# Reading an antibody interface on a GNAT acetyltransferase

A phenylalanine on one of the target's strands, set among leucine and valine side chains, marked a greasy patch in an otherwise largely polar site. The target was a GNAT family N-acetyltransferase from Pseudomonadota, and the binder was an antibody Fv. All structures and binding verdicts here were computed, and none was tested at the bench.

Target sequence: MAAAAEQLTFARCDMGEVWHLLKAARTERVKTNPAETLDQLMARGEAFKVVLDGEIVGAYLLEVHGPEVWILLAGGKAPVDLAHYGLAMIESQAQEFDSIGFQTRRPGLIKKAKRAGFEVAAVVMRKRLR

Starting Fv: VH: EVQLVESGGGLVQPGGSLRLSCAASGFTISDYRMHWVRQAPGKGLEWVAGIAPRKGNTYYADSVKGRFTISADTSKNTAYLQMNSLRAEDTAVYYCARPLGIFDKALKYWGQGTLVTVSS VL: DIQMTQSPSSLSASVGDRVTITCRASQFVPTSFLAWYQQKPGKAPKLLIYGASFLDSGVPSRFSGSGSGTDFTLTISSLQPEDFATYYCQQYGDNRYTFGQGTKVEIK

Predicted structure:
Amino acid sequence: MAAAAEQLTFARCDMGEVWHLLKAARTERVKTNPAETLDQLMARGEAFKVVLDGEIVGAYLLEVHGPEVWILLAGGKAPVDLAHYGLAMIESQAQEFDSIGFQTRRPGLIKKAKRAGFEVAAVVMRKRLR
Amino acid sequence: EVQLVESGGGLVQPGGSLRLSCAASGFTISDYRMHWVRQAPGKGLEWVAGIAPRKGNTYYADSVKGRFTISADTSKNTAYLQMNSLRAEDTAVYYCARPLGIFDKALKYWGQGTLVTVSS
Amino acid sequence: DIQMTQSPSSLSASVGDRVTITCRASQFVPTSFLAWYQQKPGKAPKLLIYGASFLDSGVPSRFSGSGSGTDFTLTISSLQPEDFATYYCQQYGDNRYTFGQGTKVEIK
Repeated sequence: MAAAAEQLTFARCDMGEVWHLLKAARTERVKTNPAETLDQLMARGEAFKVVLDGEIVGAYLLEVHGPEVWILLAGGKAPVDLAHYGLAMIESQAQEFDSIGFQTRRPGLIKKAKRAGFEVAAVVMRKRLR
Repeated sequence: EVQLVESGGGLVQPGGSLRLSCAASGFTISDYRMHWVRQAPGKGLEWVAGIAPRKGNTYYADSVKGRFTISADTSKNTAYLQMNSLRAEDTAVYYCARPLGIFDKALKYWGQGTLVTVSS
Repeated sequence: DIQMTQSPSSLSASVGDRVTITCRASQFVPTSFLAWYQQKPGKAPKLLIYGASFLDSGVPSRFSGSGSGTDFTLTISSLQPEDFATYYCQQYGDNRYTFGQGTKVEIK
């Protein structure tokens, strides 16, 4: 069986084409980054579609952050491990940068990312007042 | 709109030098990997040089390495190709090109080209 | 460097014909990093296809691309008079890009 990354094709696209696939990600992003708006996210970075058998099954948004590339949003659902193959493709896309990064509160994604060689760089602490 | 305009081509003797310019508009040149691609009369396309965004690492075809230098000046939004020790086989139309995006590197935007003729 | 070899070097065809151009890489090229260009005399190249199979904006649907690994194909399903041009494949999967030698398509 060829690697699933070779069965997946990645292509730049207009954000509007994939915005619906990013509902959960953009909701989570706004919650964890309260200064950001949906309009700002819609206009930022470069969007990519992930295609399997002619169907868009995933999407992600990449943004330059100094020496680093950020995965600002990512989403999708497929019978293959999109996170594994998507991260591998993003590493190739970002090969001229020092690192890639992203934010998450999901323990399962943290574990998967550590297997892929990520480390926890920072923890955001928040205290509600009242 | 994205536009690229090459200049600086002309007639030069073997062993001579020229500096080509690629003036960019509609984007910040240091955000993208910029390229020079040449085409000798009646021949195919040959990639010549590239300059990476941000840190500015440079890459060259073996045919020009050591003689040509790609650079960029962000304040002028212009890429350059310094061509030294020119040879007759360097005679070509020289194009600058920019990729589709920062992370999708197919060459979407091209200038009109500038002709370099290396002849005695 | 990855060498790209196109076949045929030239061809003549009639309007309405199906035209197929092949491109072979000397090493594996990931499918997402293969492009096709059209060039008409006196003009800069025009991007047709990126990622082996995705049409660039404004490119007619009669153009299609396929293939993976070392073997890639550009197809024109019904050749039109404006398709008289030279076609190039190109890999962009590493830091040093390479083009095929070109295929000249002439209309009979």

Binder residues carry HC (heavy chain) or LC (light chain), and unprefixed residues belong to the target. Numbering runs sequentially along each chain rather than following an antibody scheme.

At the start, HC Phe103 in CDR-H3 lay against that phenylalanine, Phe48, along with Leu62, Val64 and Val69. Basic HC side chains paired with Glu96 and Asp98, while the LC covered the strand from Thr9 to Arg12. Each round was compared with the parent sequence, the best design up to that point.

Round 1. Swapping framework residue LC Tyr50 to Trp was predicted to diminish binding sharply. The tyrosine had rested on Ala11 and hydrogen-bonded to the Arg12 backbone, whereas tryptophan touched both residues without bonding. HC Ile102 and HC Phe103 also lost their backbone hydrogen bonds to Glu46, and HC Asp104 lost its bond to Arg12. The larger ring probably crowded CDR-H3, and it was dropped.

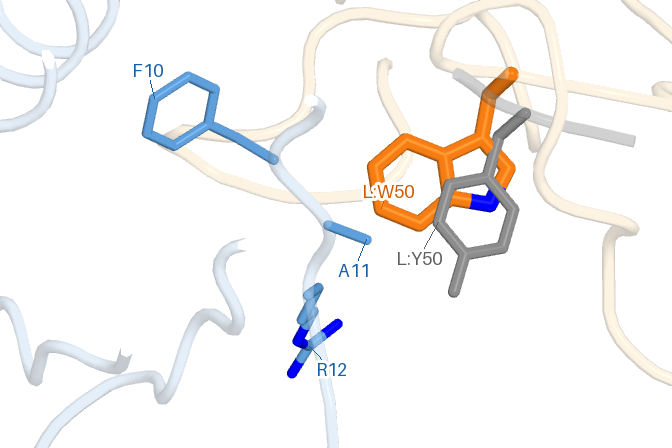
LC Tyr50 to Trp beside Phe10, Ala11 and Arg12, with the old side chain gray, the new one orange and target residues blue. Dashes in these pictures mark polar contacts in a single prediction; some don't hold up in repeat predictions, and the text doesn't count them.

Round 2. With HC Gly101 changed to Asn, the design was predicted to bind far worse. This CDR-H3 glycine had only grazed Arg12 and Glu46. Asparagine pressed against Arg12, but HC Asp104 lost its packing there and the loop's backbone bonds to Glu46 disappeared. The loop may have needed glycine's small size or flexibility, and glycine stayed.

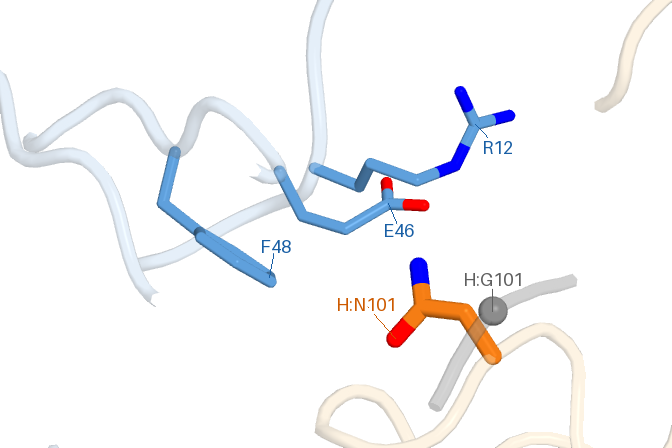
HC Gly101 to Asn near Arg12, Glu46 and Phe48.

Round 3. LC Tyr50 to Phe was predicted to boost binding. Removing the hydroxyl gave up the bond to the Arg12 backbone but kept the ring on Ala11, and LC Thr31 gained a hydrogen bond to Thr9. A plain ring may have let the LC settle more comfortably along the strand. This design became the parent sequence.

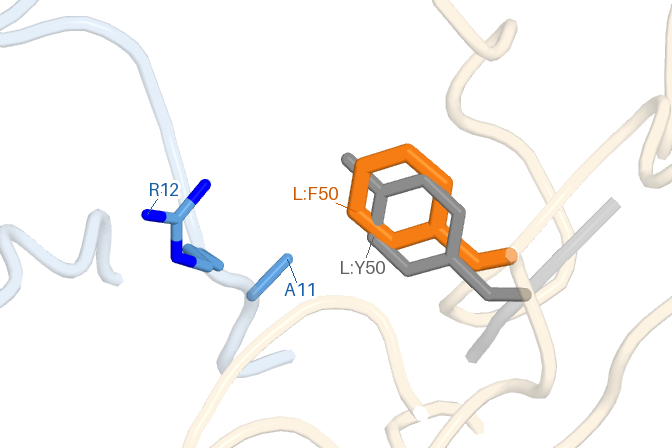
LC Tyr50 to Phe next to Ala11 and Arg12.

Round 4. LC Thr31 to Ser, together with LC Phe50 to Tyr, was predicted to bind worse. The tyrosine recovered its bond to the Arg12 backbone. In CDR-L1, however, serine only brushed Thr9, where threonine had both packed and hydrogen-bonded, and LC Ser32 lost its packing against Phe10. Round 3 suggested that tyrosine bore some of the cost, leaving serine's share uncertain. Neither swap was kept.

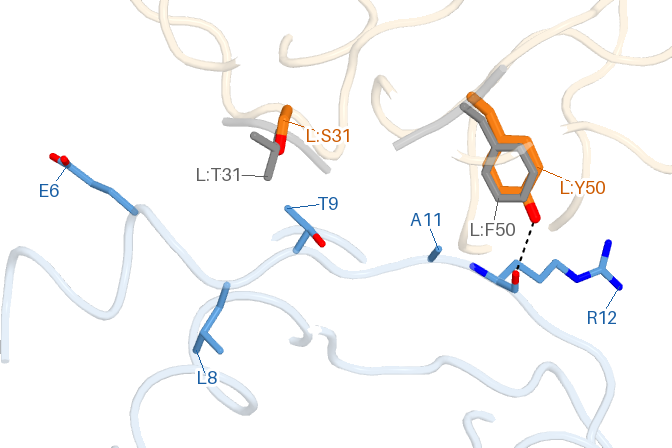
LC Phe50 to Tyr and LC Thr31 to Ser, with Glu6, Leu8, Thr9, Ala11 and Arg12.

Round 5. Pairing LC Pro30 to Leu with LC Gly51 to Leu was predicted to diminish binding greatly. The CDR-L1 proline had made no lasting contact, and the CDR-L2 glycine had sat just within reach of Thr9. The variant could not be placed reliably on the target, so there were no new contacts to read. Crowding against the strand was plausible, but neither leucine was isolated, and both were discarded.

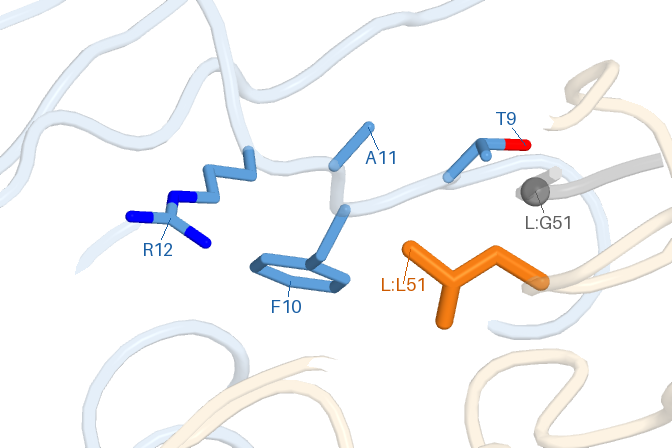
LC Gly51 to Leu beside Thr9, Phe10, Ala11 and Arg12.

Round 6. After HC Ala52 to Val in CDR-H2, the design was predicted to bind much worse. Valine still touched Glu96, and HC Arg33 added packing there. Yet HC Pro53 lost contact with Glu96, and HC Phe103 lost its backbone bonds to Glu46 and Gln93. The branched side chain may have wedged a close-fitting surface apart, so alanine remained.

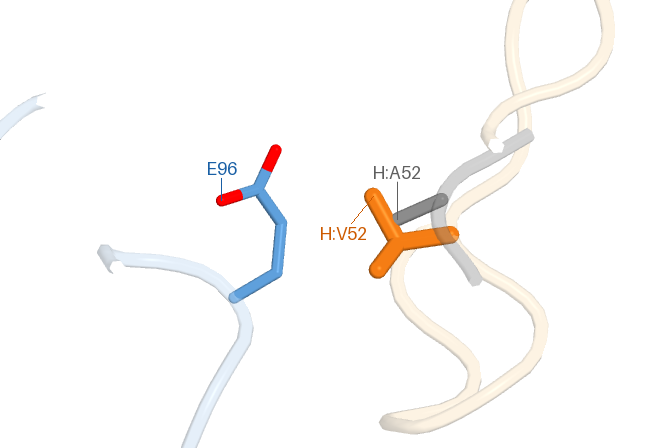
HC Ala52 to Val at Glu96.

Round 7. HC Arg54 to Pro and HC Phe103 to Tyr were together predicted to bind far worse. The CDR-H2 arginine had bonded to the Gly66 backbone, lain along Pro67 and Phe97, and formed a salt bridge with Asp98. The phenylalanine had filled the patch around Phe48. No dependable binding arrangement emerged for the variant. Proline could not reproduce arginine's reach or charge, and tyrosine brought a hydroxyl to a greasy site, so either could have been responsible. Both were rejected.

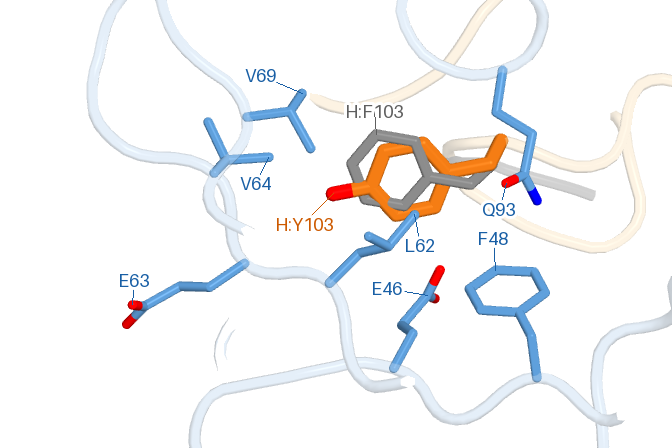
HC Phe103 to Tyr among Glu46, Phe48, Leu62, Val64, Val69 and Gln93.

Round 8. The swap of LC Pro30 to Asn was predicted to bind better. Asparagine made only a glancing contact with Leu8, where proline had made none that lasted, which hardly explained the gain. A polar residue with a freer backbone may have suited this edge of the interface. It joined LC Phe50 in the parent sequence.

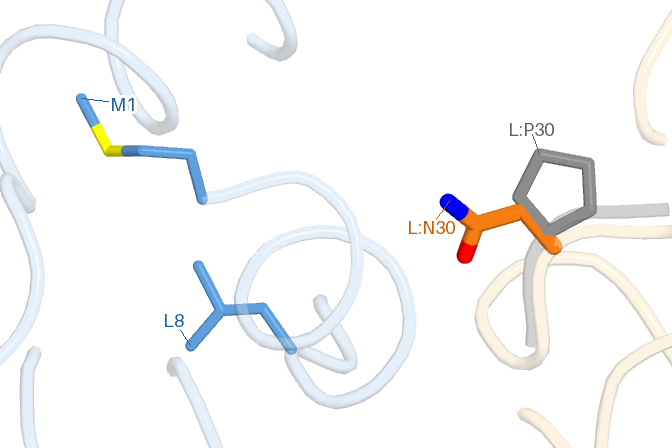
LC Pro30 to Asn near Met1 and Leu8.

Round 9. Changing LC Asn30 to Ile was predicted to diminish binding. The light touch on Leu8 vanished, and a salt bridge gained between HC Lys105 and Glu96 did not compensate. Isoleucine apparently found nothing to bury itself against, consistent with a polar preference here. Asparagine was retained.

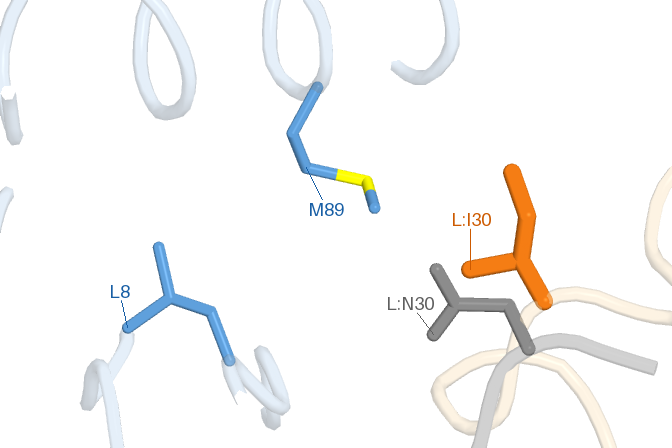
LC Asn30 to Ile, with Leu8 and Met89.

Round 10. With LC Thr31 to Val and LC Ser32 to Gly, the design was predicted to bind far worse. Threonine had hydrogen-bonded to Thr9, while serine had lain against Phe10 and bonded to its backbone. Valine merely skimmed Leu8 and Thr9, and glycine scarcely reached Met89. New bonds from HC Leu100 to Arg12 and HC Lys105 to Glu96 did not make up the loss. Removing both hydroxyls probably loosened CDR-L1 from the strand, and the pair was dropped.

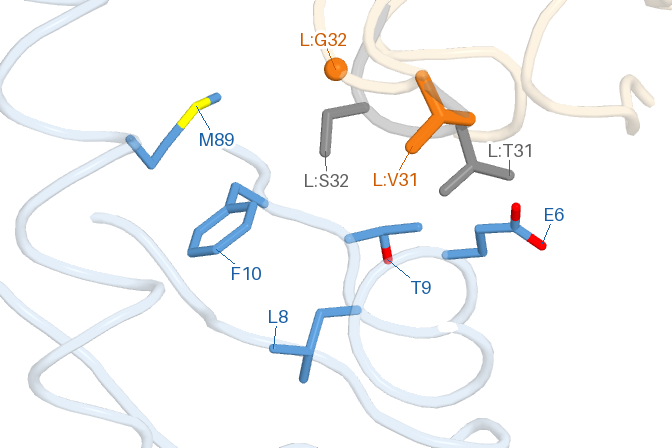
LC Thr31 to Val and LC Ser32 to Gly, with Glu6, Leu8, Thr9, Phe10 and Met89.

Round 11. LC Gly51 to Arg was predicted to diminish binding severely. Glycine had lain close to Thr9, and with arginine the model found no trustworthy placement. Since the leucine variant in round 5 had behaved similarly, the likeliest reading was that the strand left no room for a large side chain. Glycine stayed.

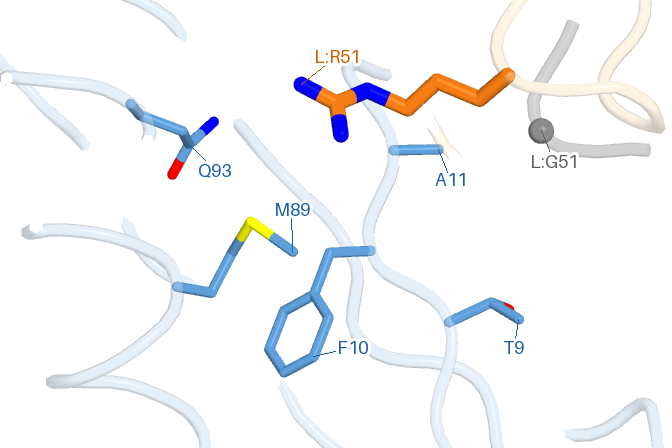
LC Gly51 to Arg, with Thr9, Phe10, Ala11, Met89 and Gln93.

Round 12. HC Arg33 to Val, combined with LC Asn30 to Asp, left predicted binding about the same. CDR-H1 gave up its salt bridge to Glu96, which valine only grazed, and the aspartate lightly touched Ala5 and Leu8. Meanwhile HC Asp31 gained packing against Val64 and Phe97, and HC Lys55 against Phe97. These contacts may have offset the lost charge pair. The parent sequence was unchanged.

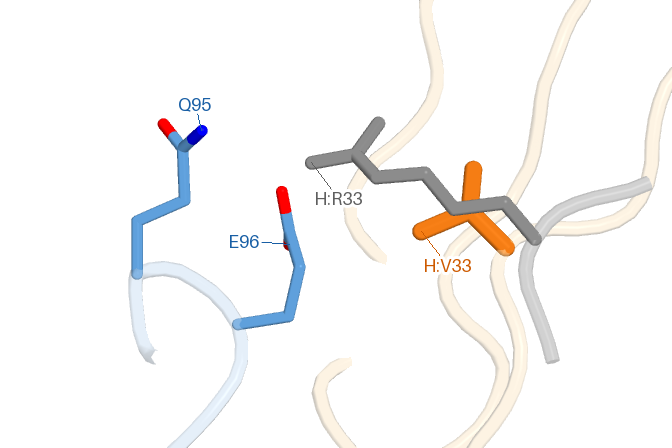
HC Arg33 to Val near Gln95 and Glu96.

Round 13. Swapping HC Ile102 to Lys made little difference to predicted binding. The backbone bond to Glu46 survived, while the side chain moved from Val64 to Glu46. HC Phe103 lost its own bond to Glu46, and HC Asp104 drew near that like charge, giving up its Arg12 bond and Phe48 packing. LC Asn30 gained a bond to the Ala5 backbone. Lysine's charge may have balanced the losses, but the swap was not carried forward.

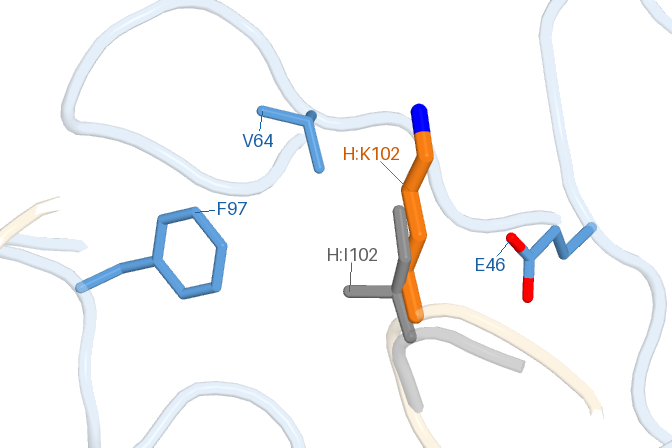
HC Ile102 to Lys among Glu46, Val64 and Phe97.

Round 14. HC Arg33 to Ala with LC Phe50 to Tyr was predicted to bind about as well as the parent sequence. Alanine lost touch with Glu96, while tyrosine kept Ala11 and both packed against Arg12 and bonded to its backbone. HC Pro53 gained contact with Phe97, and HC Ile102 with Glu46. The HC Arg33 salt bridge again looked dispensable, and tyrosine's cost seemed to depend on context. Neither swap was adopted.

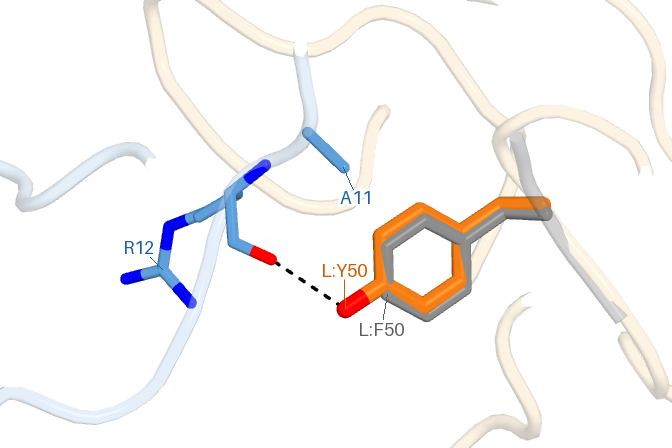
LC Phe50 to Tyr beside Ala11 and Arg12.

Round 15. Predicted binding held roughly steady with LC Asn95 to His. The CDR-L3 asparagine had only brushed the target's Gln95, and histidine made no persistent contact. So peripheral a position probably had little to lose, and asparagine remained.

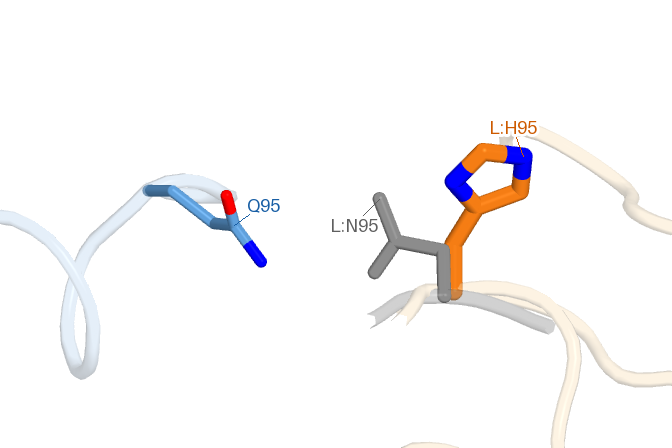
LC Asn95 to His near the target's Gln95.

Round 16. HC Pro53 to Thr and HC Ala106 to Thr were together predicted to boost binding. Neither threonine made lasting contact with the target, although the CDR-H2 proline had touched Glu96. HC Asp31 gained packing against Val64, HC Phe103 reached Phe97, and HC Lys105 bonded to the Gln93 backbone, while HC Arg54 lost its salt bridge to Asp98. The benefit was probably indirect, through the shapes of CDR-H2 and CDR-H3, and could not be assigned to either swap. Both were kept.

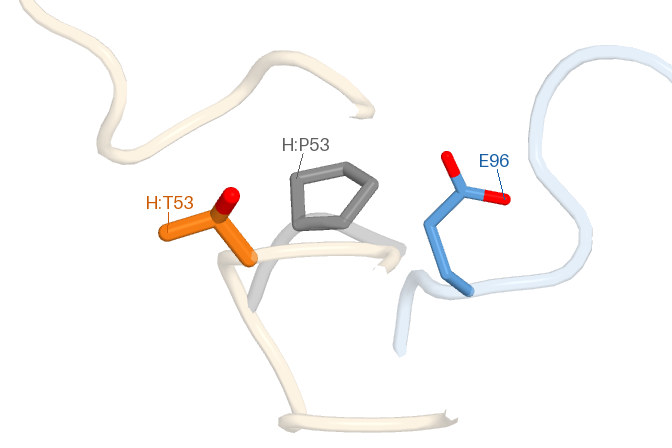
HC Pro53 to Thr near Glu96.

The round 16 design was the best overall, carrying LC Tyr50 to Phe, LC Pro30 to Asn, HC Pro53 to Thr and HC Ala106 to Thr. It was predicted to bind far better than the starting Fv, with a confidently modelled interface.

Final Fv: VH: EVQLVESGGGLVQPGGSLRLSCAASGFTISDYRMHWVRQAPGKGLEWVAGIATRKGNTYYADSVKGRFTISADTSKNTAYLQMNSLRAEDTAVYYCARPLGIFDKTLKYWGQGTLVTVSS VL: DIQMTQSPSSLSASVGDRVTITCRASQFVNTSFLAWYQQKPGKAPKLLIFGASFLDSGVPSRFSGSGSGTDFTLTISSLQPEDFATYYCQQYGDNRYTFGQGTKVEIK

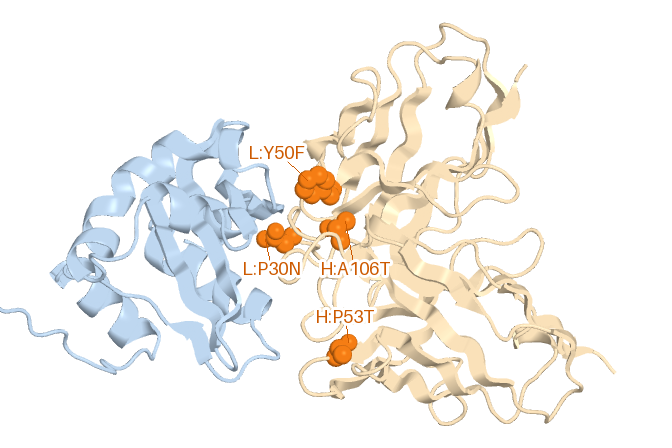
The whole final complex, with the target pale blue, the binder pale orange and the side chains that differ from the start as orange spheres.

The predictions favored an interface centered on CDR-H3, with HC Phe103 in the hydrophobic patch of Phe48, Leu62, Val64, Val69 and Phe97, and the loop's backbone bonded to Glu46. HC Ile102 could give way to lysine. Around the acidic loop, the best design kept HC Arg54 against Gly66, Pro67 and Phe97, HC Lys55 paired with Asp98, and HC Lys105 with Glu96. HC Arg33 appeared replaceable, though it was only changed alongside other swaps.

Along the strand from Thr9 to Arg12, the predictions favored hydroxyl side chains at LC Thr31 and LC Ser32, a plain aromatic ring at LC Phe50, and polar asparagine over proline or isoleucine at LC position 30. The main thing to avoid was added bulk where the fit seemed close: at HC Gly101, HC Ala52 and LC Gly51, or as tryptophan at LC position 50.